# Comparing antibody Fv variants against a 4Fe-4S ferredoxin-type domain-containing protein

The target is a 4Fe-4S ferredoxin-type domain-containing protein.

Target sequence: MAKVVIDELRCKGCALCTAACPHGLLQLRRTISRQGFFPVELSSDKQDRCTSCALCAQMCPDLAISVFRKKKSE

Starting Fv, with heavy and light chains each numbered sequentially: VH: EVQLVQSGAEVKKPGSSVKVSCKASGYTIRSYRYSWVRQAPGQGLEWMGVILPTFGIINYAQKFQGRVTITADESTSTAYMELSSLRSEDTAVYYCARGQLEAGSTLAYWGQGTLVTVSS VL: NFMLTQPHSVSESPGKTVTISCTRSSGSIDSFNVQWYQQRPGSAPTTVIYENSKRPSGVPDRFSGSIDSSSNSASLTISGLKTEDEADYYCQSPGSEPWTYVFGGGTKLTVL

Structure prediction before any mutation:
Amino acid sequence: MAKVVIDELRCKGCALCTAACPHGLLQLRRTISRQGFFPVELSSDKQDRCTSCALCAQMCPDLAISVFRKKKSE
Amino acid sequence: EVQLVQSGAEVKKPGSSVKVSCKASGYTIRSYRYSWVRQAPGQGLEWMGVILPTFGIINYAQKFQGRVTITADESTSTAYMELSSLRSEDTAVYYCARGQLEAGSTLAYWGQGTLVTVSS
Amino acid sequence: NFMLTQPHSVSESPGKTVTISCTRSSGSIDSFNVQWYQQRPGSAPTTVIYENSKRPSGVPDRFSGSIDSSSNSASLTISGLKTEDEADYYCQSPGSEPWTYVFGGGTKLTVL
Repeated sequence: MAKVVIDELRCKGCALCTAACPHGLLQLRRTISRQGFFPVELSSDKQDRCTSCALCAQMCPDLAISVFRKKKSE
Repeated sequence: EVQLVQSGAEVKKPGSSVKVSCKASGYTIRSYRYSWVRQAPGQGLEWMGVILPTFGIINYAQKFQGRVTITADESTSTAYMELSSLRSEDTAVYYCARGQLEAGSTLAYWGQGTLVTVSS
Repeated sequence: NFMLTQPHSVSESPGKTVTISCTRSSGSIDSFNVQWYQQRPGSAPTTVIYENSKRPSGVPDRFSGSIDSSSNSASLTISGLKTEDEADYYCQSPGSEPWTYVFGGGTKLTVL
């Protein structure tokens, strides 16, 4: 599970958070959500590079991003 | 549509400074990363530094730390790069480049470049 | 930070296919997304591939990008080469330090 969790019911795909990631880890998902947007994602192959700085969550106007200091239990 | 227009070519003496401007055609620069990249004649691209005005983030490549200053003026939609203590090896074309939101590690838009010649 | 190493030059005939490599010196190529830029003589660079394999609007589908974890490299492949593809090509990724970028040394493509 991810250090960064995006609530696709809240995310409208504005992509502001992609500019806020110091390591450039966030991107828009290519598949549309149930809400009709392309939400942001942190791809699974980039998960271990996240430093949990939470700048992405601070940038999000829709409060769609939760950041954890360690990976969630699987 | 998105256009980055840079200030004109400059000829400088060693030991002086140069300040290059990069005006965005859009209304605001606040949410975008702006990088400065230079290219000496016949050489490759060399990243110099980045600014993200929203968080007040400015970071420089270590090679230029102490000589480069990158700033932004949101009211004029203009980014600036100043390089001090110029030497002949600083002769290069200087580019500004803007990121794109959905592709945070991409330099999606580039200015036309500004030739700075440092004559000995 | 690490280096991204590209061949200095490559050449190939019109209609053929060329591959330009971009090898990361330390750490995994899989850590960050890789971009590719084309620079024609006298012009600013333009993006031909971003996020490893995506093409911006207006870039022909004969341009493709890929990642090879076993050789720790990214590749730009150009099929159906045209004389207009003659340019310098640069790979780029984020650096290992926050808020940094790394460019490859560049590859001159000659279309003979």

All structures and binding changes described here come from computational assessment of predicted interfaces, not from measurement.

## Light F32Q + K54D

In the starting design, our baseline, light Phe32 rests against target His23 and Leu25. Light Lys54 lies against target Arg30, bringing like charges together.

The pair is predicted to be tolerated, with no clear gain, so the baseline stays. Light Gln32 trades the ring's packing for a hydrogen bond to target Arg49, and light Asp54 forms a salt bridge with target Arg30. Better charge pairing may be offsetting lost packing, though nearby hydrogen bonds also rearrange.

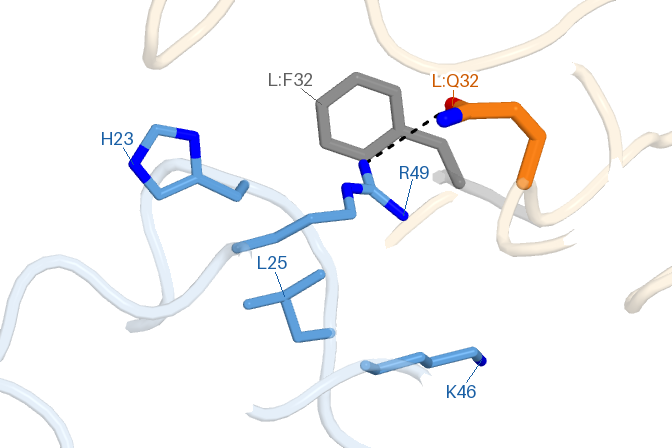
Light F32Q, with the old side chain in gray, the new one in orange and target His23, Leu25, Lys46 and Arg49 in blue. These views use one predicted model apiece and draw its polar contacts as dashes; the text follows the consensus of the predictions, so the two can differ.

## Heavy I57Y + E102D

Heavy Ile57 in CDR-H2 only grazes target Leu55, while heavy Glu102 in CDR-H3 leans on target Leu28.

This variant is predicted to be severely damaging and is dropped. The model finds no reliable placement for it, so there are no new contacts to inspect. Either the bulkier tyrosine or a carboxylate held closer to the backbone could be responsible.

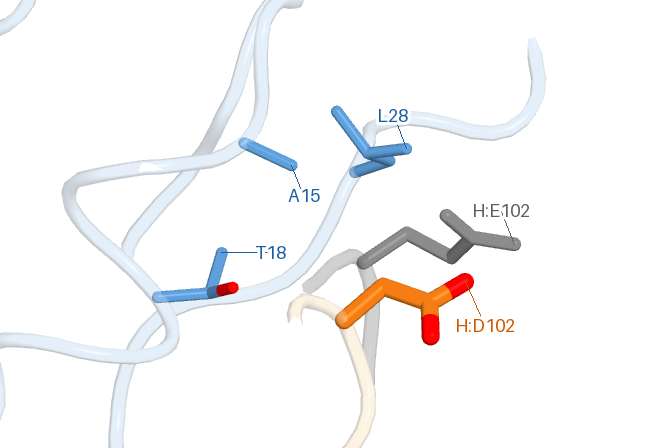
Heavy E102D beside target Ala15, Thr18 and Leu28.

## Light S28R + G95N

Both residues are peripheral: light Ser28 in CDR-L1 just reaches target Arg49, and light Gly95 in CDR-L3 brushes target His23.

Together the changes are predicted to be highly damaging, and the baseline stands. The bound arrangement becomes uncertain. An added arginine might repel target Arg49, or the loop might need glycine's flexibility, but no contacts are available to test either idea.

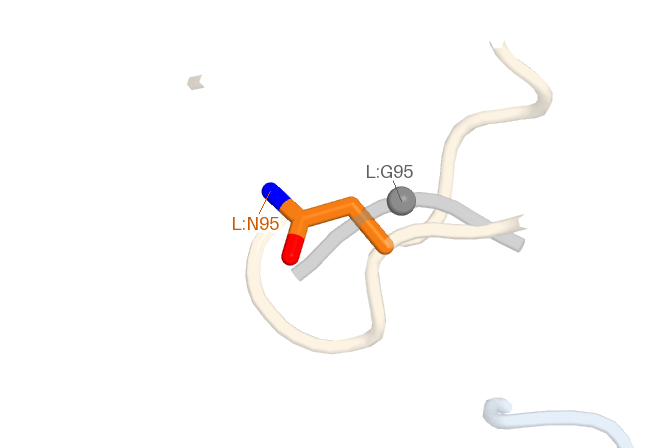
Light G95N laid onto the baseline's pose, with no target residue near enough to draw.

## Heavy T54L + light P94E

Heavy Thr54 in CDR-H2 sits against target Met59, and light Pro94 in CDR-L3 against target His23.

The combination is predicted to be damaging and is not kept. No dependable model of the complex emerges. Proline both restrains a loop and offers a nonpolar surface, so a flexible, charged glutamate may be a poor substitute, although the leucine could also contribute.

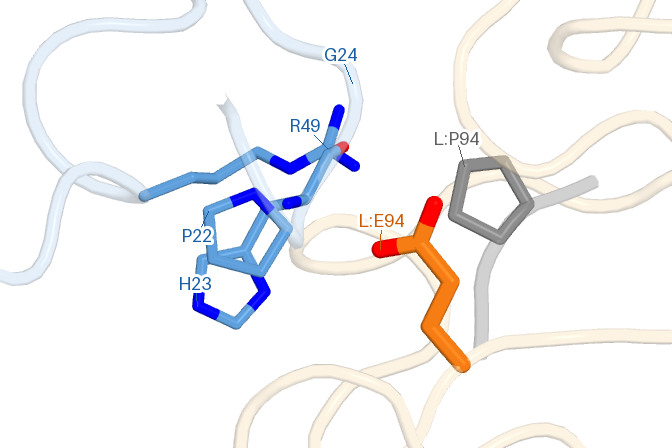
Light P94E with target Pro22, His23, Gly24 and Arg49.

## Light P94Q + W99D

Light Pro94 contacts target His23. In the same loop, light Trp99 covers target Ala20 and Pro22 and shares a backbone-to-backbone hydrogen bond with the latter.

These changes are predicted to be strongly damaging, leaving the baseline in place. The Fv can no longer be positioned with confidence. Replacing two rings with polar side chains plausibly removes much of the surface that CDR-L3 presents to the target.

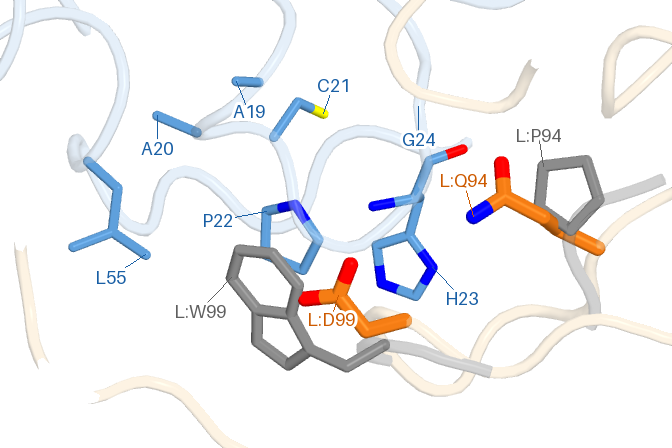
Light W99D and P94Q laid onto the baseline's pose, near target Ala20, Cys21, Pro22 and His23.

## Heavy E102G + light S96D

This variant removes the side chain of heavy Glu102, which lies on target Leu28. It also puts an acid in place of light Ser96, which has only a glancing contact with target His23.

The result is predicted to be advantageous, and both changes enter the baseline. The backbone of heavy Gly102 hydrogen-bonds to target Thr18 and to the backbone of target Leu28, while light Asp96 makes a salt bridge with target Arg49. Light Phe32 and Trp99 gain packing against target Arg49 and Cys21, respectively. Glycine probably lets CDR-H3 approach closely, but its contribution cannot be separated from that of the new charge pair.

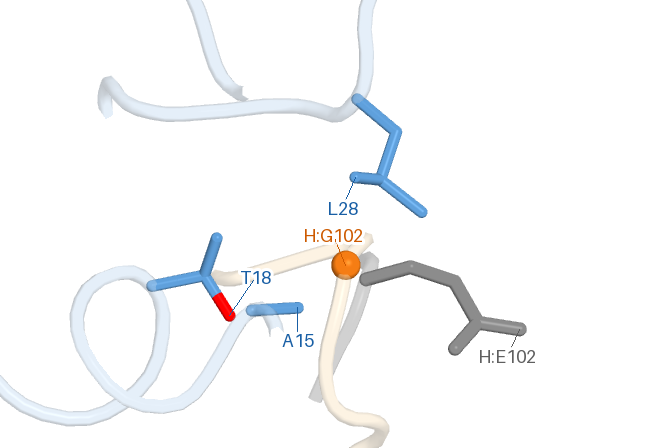
Heavy E102G next to target Ala15, Thr18 and Leu28.

## Heavy G104T + S105Q

Further along CDR-H3, heavy Gly104 skims target Thr18, Gly24 and Leu26, and heavy Ser105 just meets target Gly24.

Enlarging both is predicted to be damaging, so neither change is kept. Yet heavy Thr104 packs against target Thr18 and Ala19, and the new side chains hydrogen-bond to the target backbone at Thr18 and Gly24. Light Pro94, meanwhile, loses its contact with target His23. New hydrogen bonds may fail to repay the cost of stripping water from polar groups and disturbing a neighboring loop.

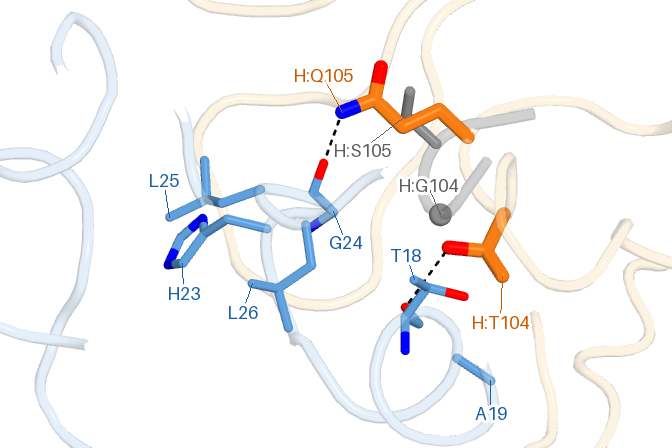
Heavy G104T and S105Q with target Thr18, Ala19 and the stretch from His23 to Leu26.

## Heavy G102S + light S31G

Heavy Gly102 bonds through its backbone to target Thr18 and Leu28. Light Ser31 in CDR-L1 rests on target Arg49.

This pair is predicted to be damaging and is set aside. Heavy Ser102 touches target Leu28 but lacks glycine's hydrogen bonds. The backbones of light Gly31 and heavy Leu101 bond to target Arg49 and Thr18, respectively, while light Phe32 and Pro94 lose their packing around target His23. The losses suggest that small changes can shift how both chains sit.

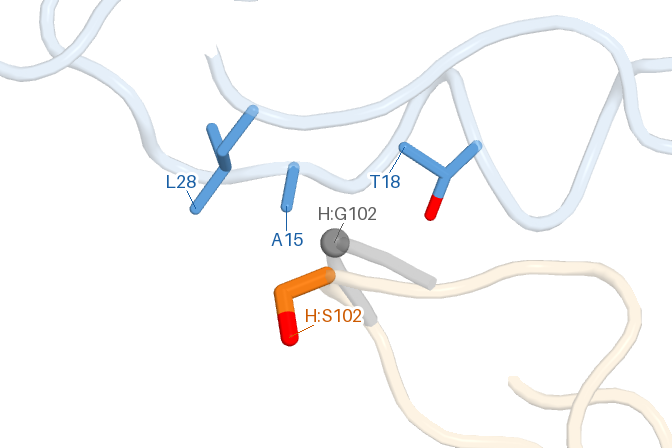
Heavy G102S alongside target Ala15, Thr18 and Leu28.

## Heavy T54M + G104Y

Larger side chains replace heavy Thr54, which contacts target Met59, and heavy Gly104, which lightly touches target Thr18, Gly24 and Leu26.

The baseline holds, as the variant is predicted to be damaging. Heavy Met54 still meets target Met59, and heavy Tyr104 lies over target Thr18 and Ala19, but heavy Leu52 loses contact with that alanine. Both variants that fill heavy position 104 fare worse, which suggests limited room, though neither tests it alone.

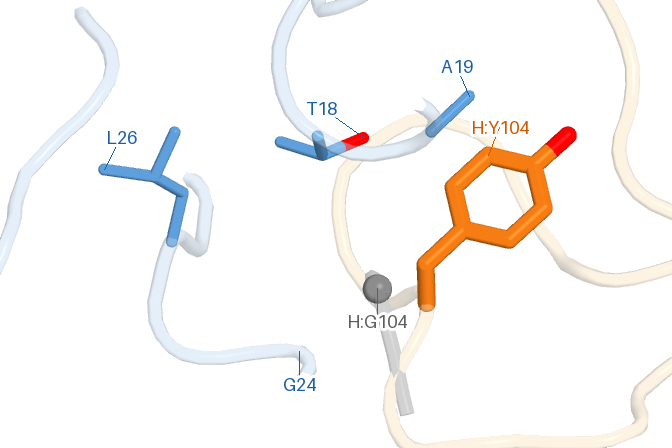
Heavy G104Y among target Thr18, Ala19, Gly24 and Leu26.

## Light P98A + W99R

Light Pro98 lies against target His23. Its neighbor, light Trp99, spans target Ala20, Cys21 and Pro22 and hydrogen-bonds to the proline's backbone.

Changing both is predicted to be severely damaging, and the variant is discarded. Its binding geometry is too uncertain to interpret. Arginine is large, but its charged, flexible side chain probably cannot stand in for a broad indole, and alanine may loosen the loop further.

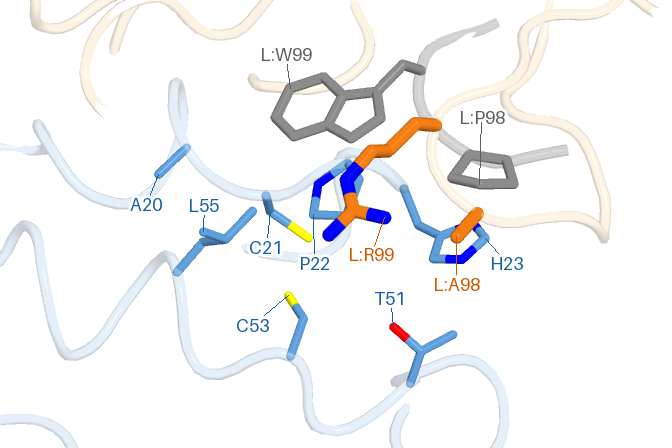
Light W99R and P98A near target Ala20, Cys21, Pro22, His23 and Leu55.

## Heavy L52F + G102A

Heavy Leu52 in CDR-H2 touches target Ala19, and heavy Gly102 makes its backbone bonds to target Thr18 and Leu28.

The added bulk is predicted to be damaging and is not carried forward. Heavy Phe52 reaches both target Ala19 and Ala20. Heavy Ala102 keeps the bond to target Thr18, but packs against target Leu28 instead of bonding to it. Even a methyl group may hold the backbones apart, consistent with the serine, glutamate and aspartate variants all ranking below the glycine design.

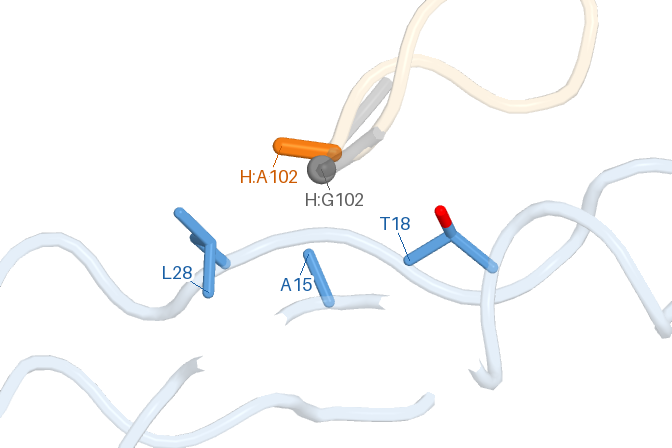
Heavy G102A with target Ala15, Thr18 and Leu28.

## Light E97K + W99F

This variant reverses the charge of light Glu97, at the fringe of target His23, and shrinks the ring of light Trp99, which covers target Ala20 through Pro22.

It is predicted to be damaging, so the baseline is unchanged. Light Lys97 remains peripheral. Light Phe99 keeps the backbone bond and contacts target Ala20, Pro22 and Leu55, but not Cys21, while heavy Leu52 slips off target Ala19. The smaller ring may only partly replace tryptophan, although the added positive charge could also matter.

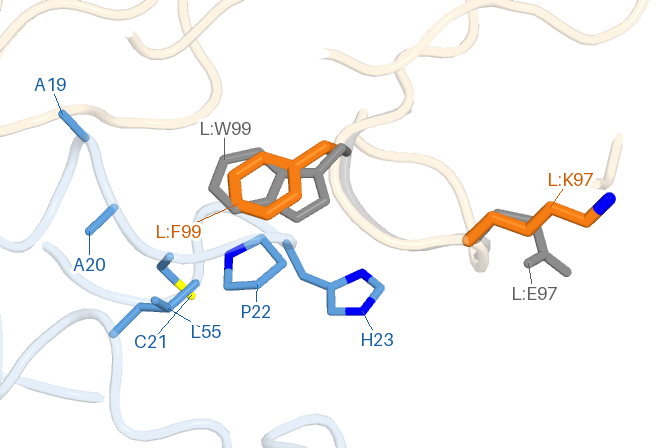
Light W99F and E97K beside target Ala19 through His23 and Leu55.

## Light F32Y + K54E

Light Phe32 now packs against target His23, Leu25 and Arg49. Light Lys54 still faces the like charge of target Arg30.

This pair is predicted to be advantageous and joins the baseline. Light Tyr32 preserves the ring's contacts, while light Glu54 keeps the packing against target Arg30 and adds a salt bridge. Compare light F32Q + K54D, which made a similar bridge but gave up packing at both positions and only broke even. The likely lesson is to match charge while preserving shape.

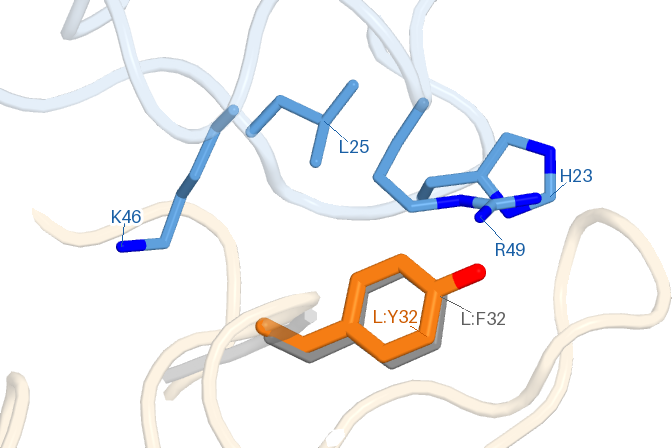
Light F32Y with target His23, Leu25, Lys46 and Arg49.

## Light Y32G + W99I

Light Tyr32 lies on target His23, Leu25 and Arg49. In this baseline, light Trp99 reaches target Leu55 as well as Ala20 through Pro22.

Removing both rings is predicted to be highly damaging, and they are retained. The model cannot settle on a bound position. Glycine offers no side chain and branched isoleucine no flat face, so the light chain probably loses much of its fit around the target loop.

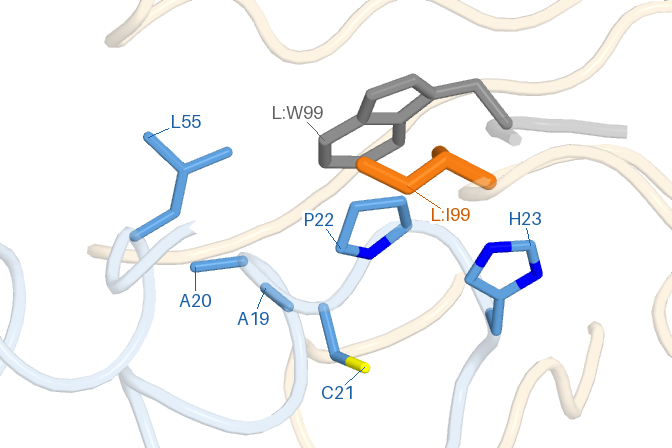
Light W99I laid onto the baseline's pose, with target Ala19 through His23 and Leu55.

## Heavy R33K + light W99F

Heavy Arg33 in CDR-H1 hydrogen-bonds to the backbone of target Ala19, close to where light Trp99 covers target Ala20 through Pro22. Both changes stay within a chemical class.

They are nevertheless predicted to be strongly damaging and are rejected, with no trustworthy complex to examine. Light W99F appeared earlier in a less damaging variant, which casts suspicion on the lysine: it keeps the charge but lacks arginine's planar array of hydrogen-bond donors. The baseline and partner change differ, however, so this remains an inference.

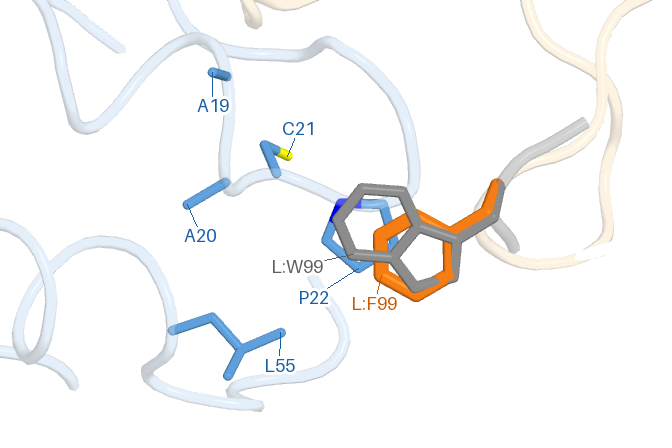
Light W99F laid onto the baseline's pose, near target Ala19 through Pro22 and Leu55.

## Light D30V + E51S

Light Asp30 in CDR-L1 scarcely reaches target Lys46, and light Glu51 in CDR-L2 rests against target Gln27.

Replacing the two acids is predicted to be tolerated, with essentially no difference, and the baseline stays. Light Val30 grazes target Asp45 and Lys46, while light Ser51 keeps only faint contact with target Gln27. These positions seem to contribute little, unless their effects cancel.

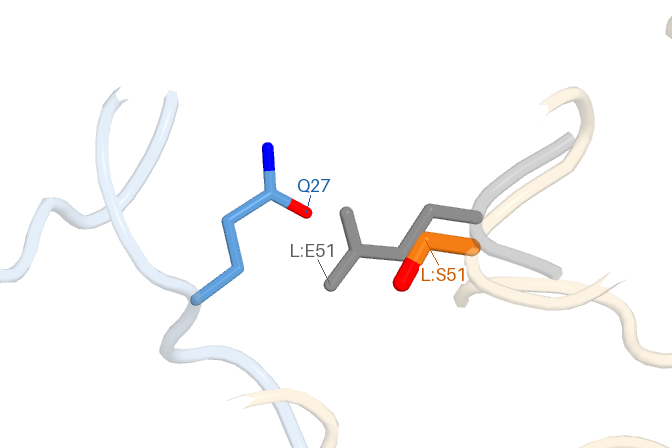
Light E51S beside target Gln27.

## Heavy S31Y + S105V

Both serines make only marginal contact: heavy Ser31 in CDR-H1 with target Leu16 and Ala19, and heavy Ser105 with target Gly24.

The variant is predicted to be advantageous and becomes the baseline. Heavy Tyr31 packs against target Leu16, while heavy Val105 merely brushes target His23 and Gly24. Light Gly95 loses a backbone hydrogen bond to target His23, and light Trp99 its contact with target Cys21. Covering the hydrophobic leucine is the most visible explanation for the gain, but the valine may also help.

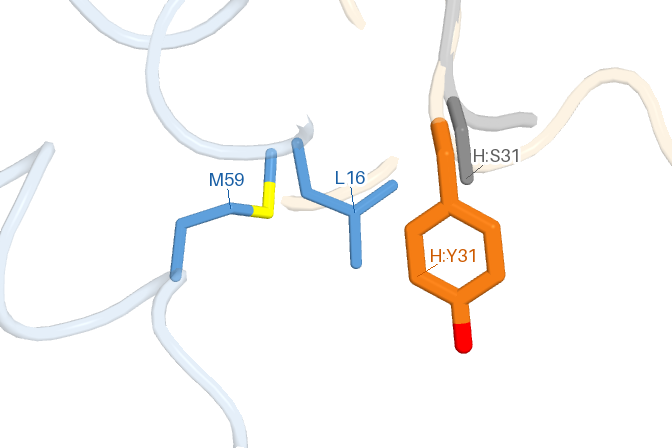
Heavy S31Y with target Leu16 and Met59.

## Heavy R33F + light P94H

Heavy Arg33 here hydrogen-bonds to the backbone of target Ala19 and Cys21, and light Pro94 sits against target His23.

These changes are predicted to be severely damaging and are not adopted. The modelled complex is unreliable, so any explanation rests on chemistry. Phenylalanine's side chain cannot donate arginine's hydrogen bonds, and histidine may alter a loop shape that proline supports.

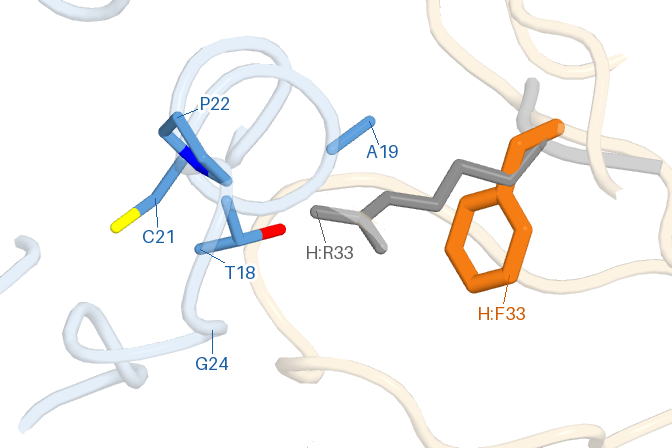
Heavy R33F laid onto the baseline's pose, with target Thr18, Ala19, Cys21, Pro22 and Gly24.

## The resulting design and what the predictions favor

The best design combines heavy S31Y + E102G + S105V with light F32Y + K54E + S96D. Its predicted binding is far better than that of the start, and its interface is modelled with confidence.

Final sequence: VH: EVQLVQSGAEVKKPGSSVKVSCKASGYTIRYYRYSWVRQAPGQGLEWMGVILPTFGIINYAQKFQGRVTITADESTSTAYMELSSLRSEDTAVYYCARGQLGAGVTLAYWGQGTLVTVSS VL: NFMLTQPHSVSESPGKTVTISCTRSSGSIDSYNVQWYQQRPGSAPTTVIYENSERPSGVPDRFSGSIDSSSNSASLTISGLKTEDEADYYCQSPGDEPWTYVFGGGTKLTVL

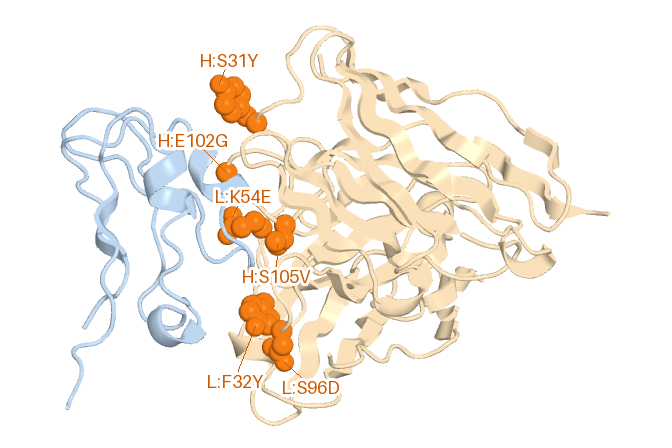
The whole final complex, with the target in pale blue, the Fv in pale orange and side chains that differ from the start as orange spheres.

Because the changes come in pairs, preferences at single positions are inferences. Around the target segment from Ala20 to Leu25, the predictions favor rings: tryptophan at light 99, an aromatic residue at light 32, and prolines at light 94 and 98. They also favor arginine at heavy 33, where it bonds to the backbone of target Ala19 and Cys21.

On the target's helices, the favored contacts are mostly nonpolar. Heavy Tyr31 and Leu101 cover target Leu16, and heavy Leu52, Thr54 and Phe55 gather around target Met59. Near target Thr18, the preference is for glycine at heavy 102 and 104, which appears to let the CDR-H3 backbone come close.

Acidic residues suit the target's arginines. Light Glu54 and the seemingly replaceable light Glu51 pair with target Arg30. Light Asp96 pairs with target Arg49 when introduced, although that bridge is not among the final model's contacts.

The predictions argue against replacing light Trp99, heavy Arg33 or the CDR-L3 prolines, and against adding side chains at the two CDR-H3 glycines. Extra contacts alone are a poor guide: the favored variants add packing or complementary charge while keeping the central rings and heavy Arg33 in place.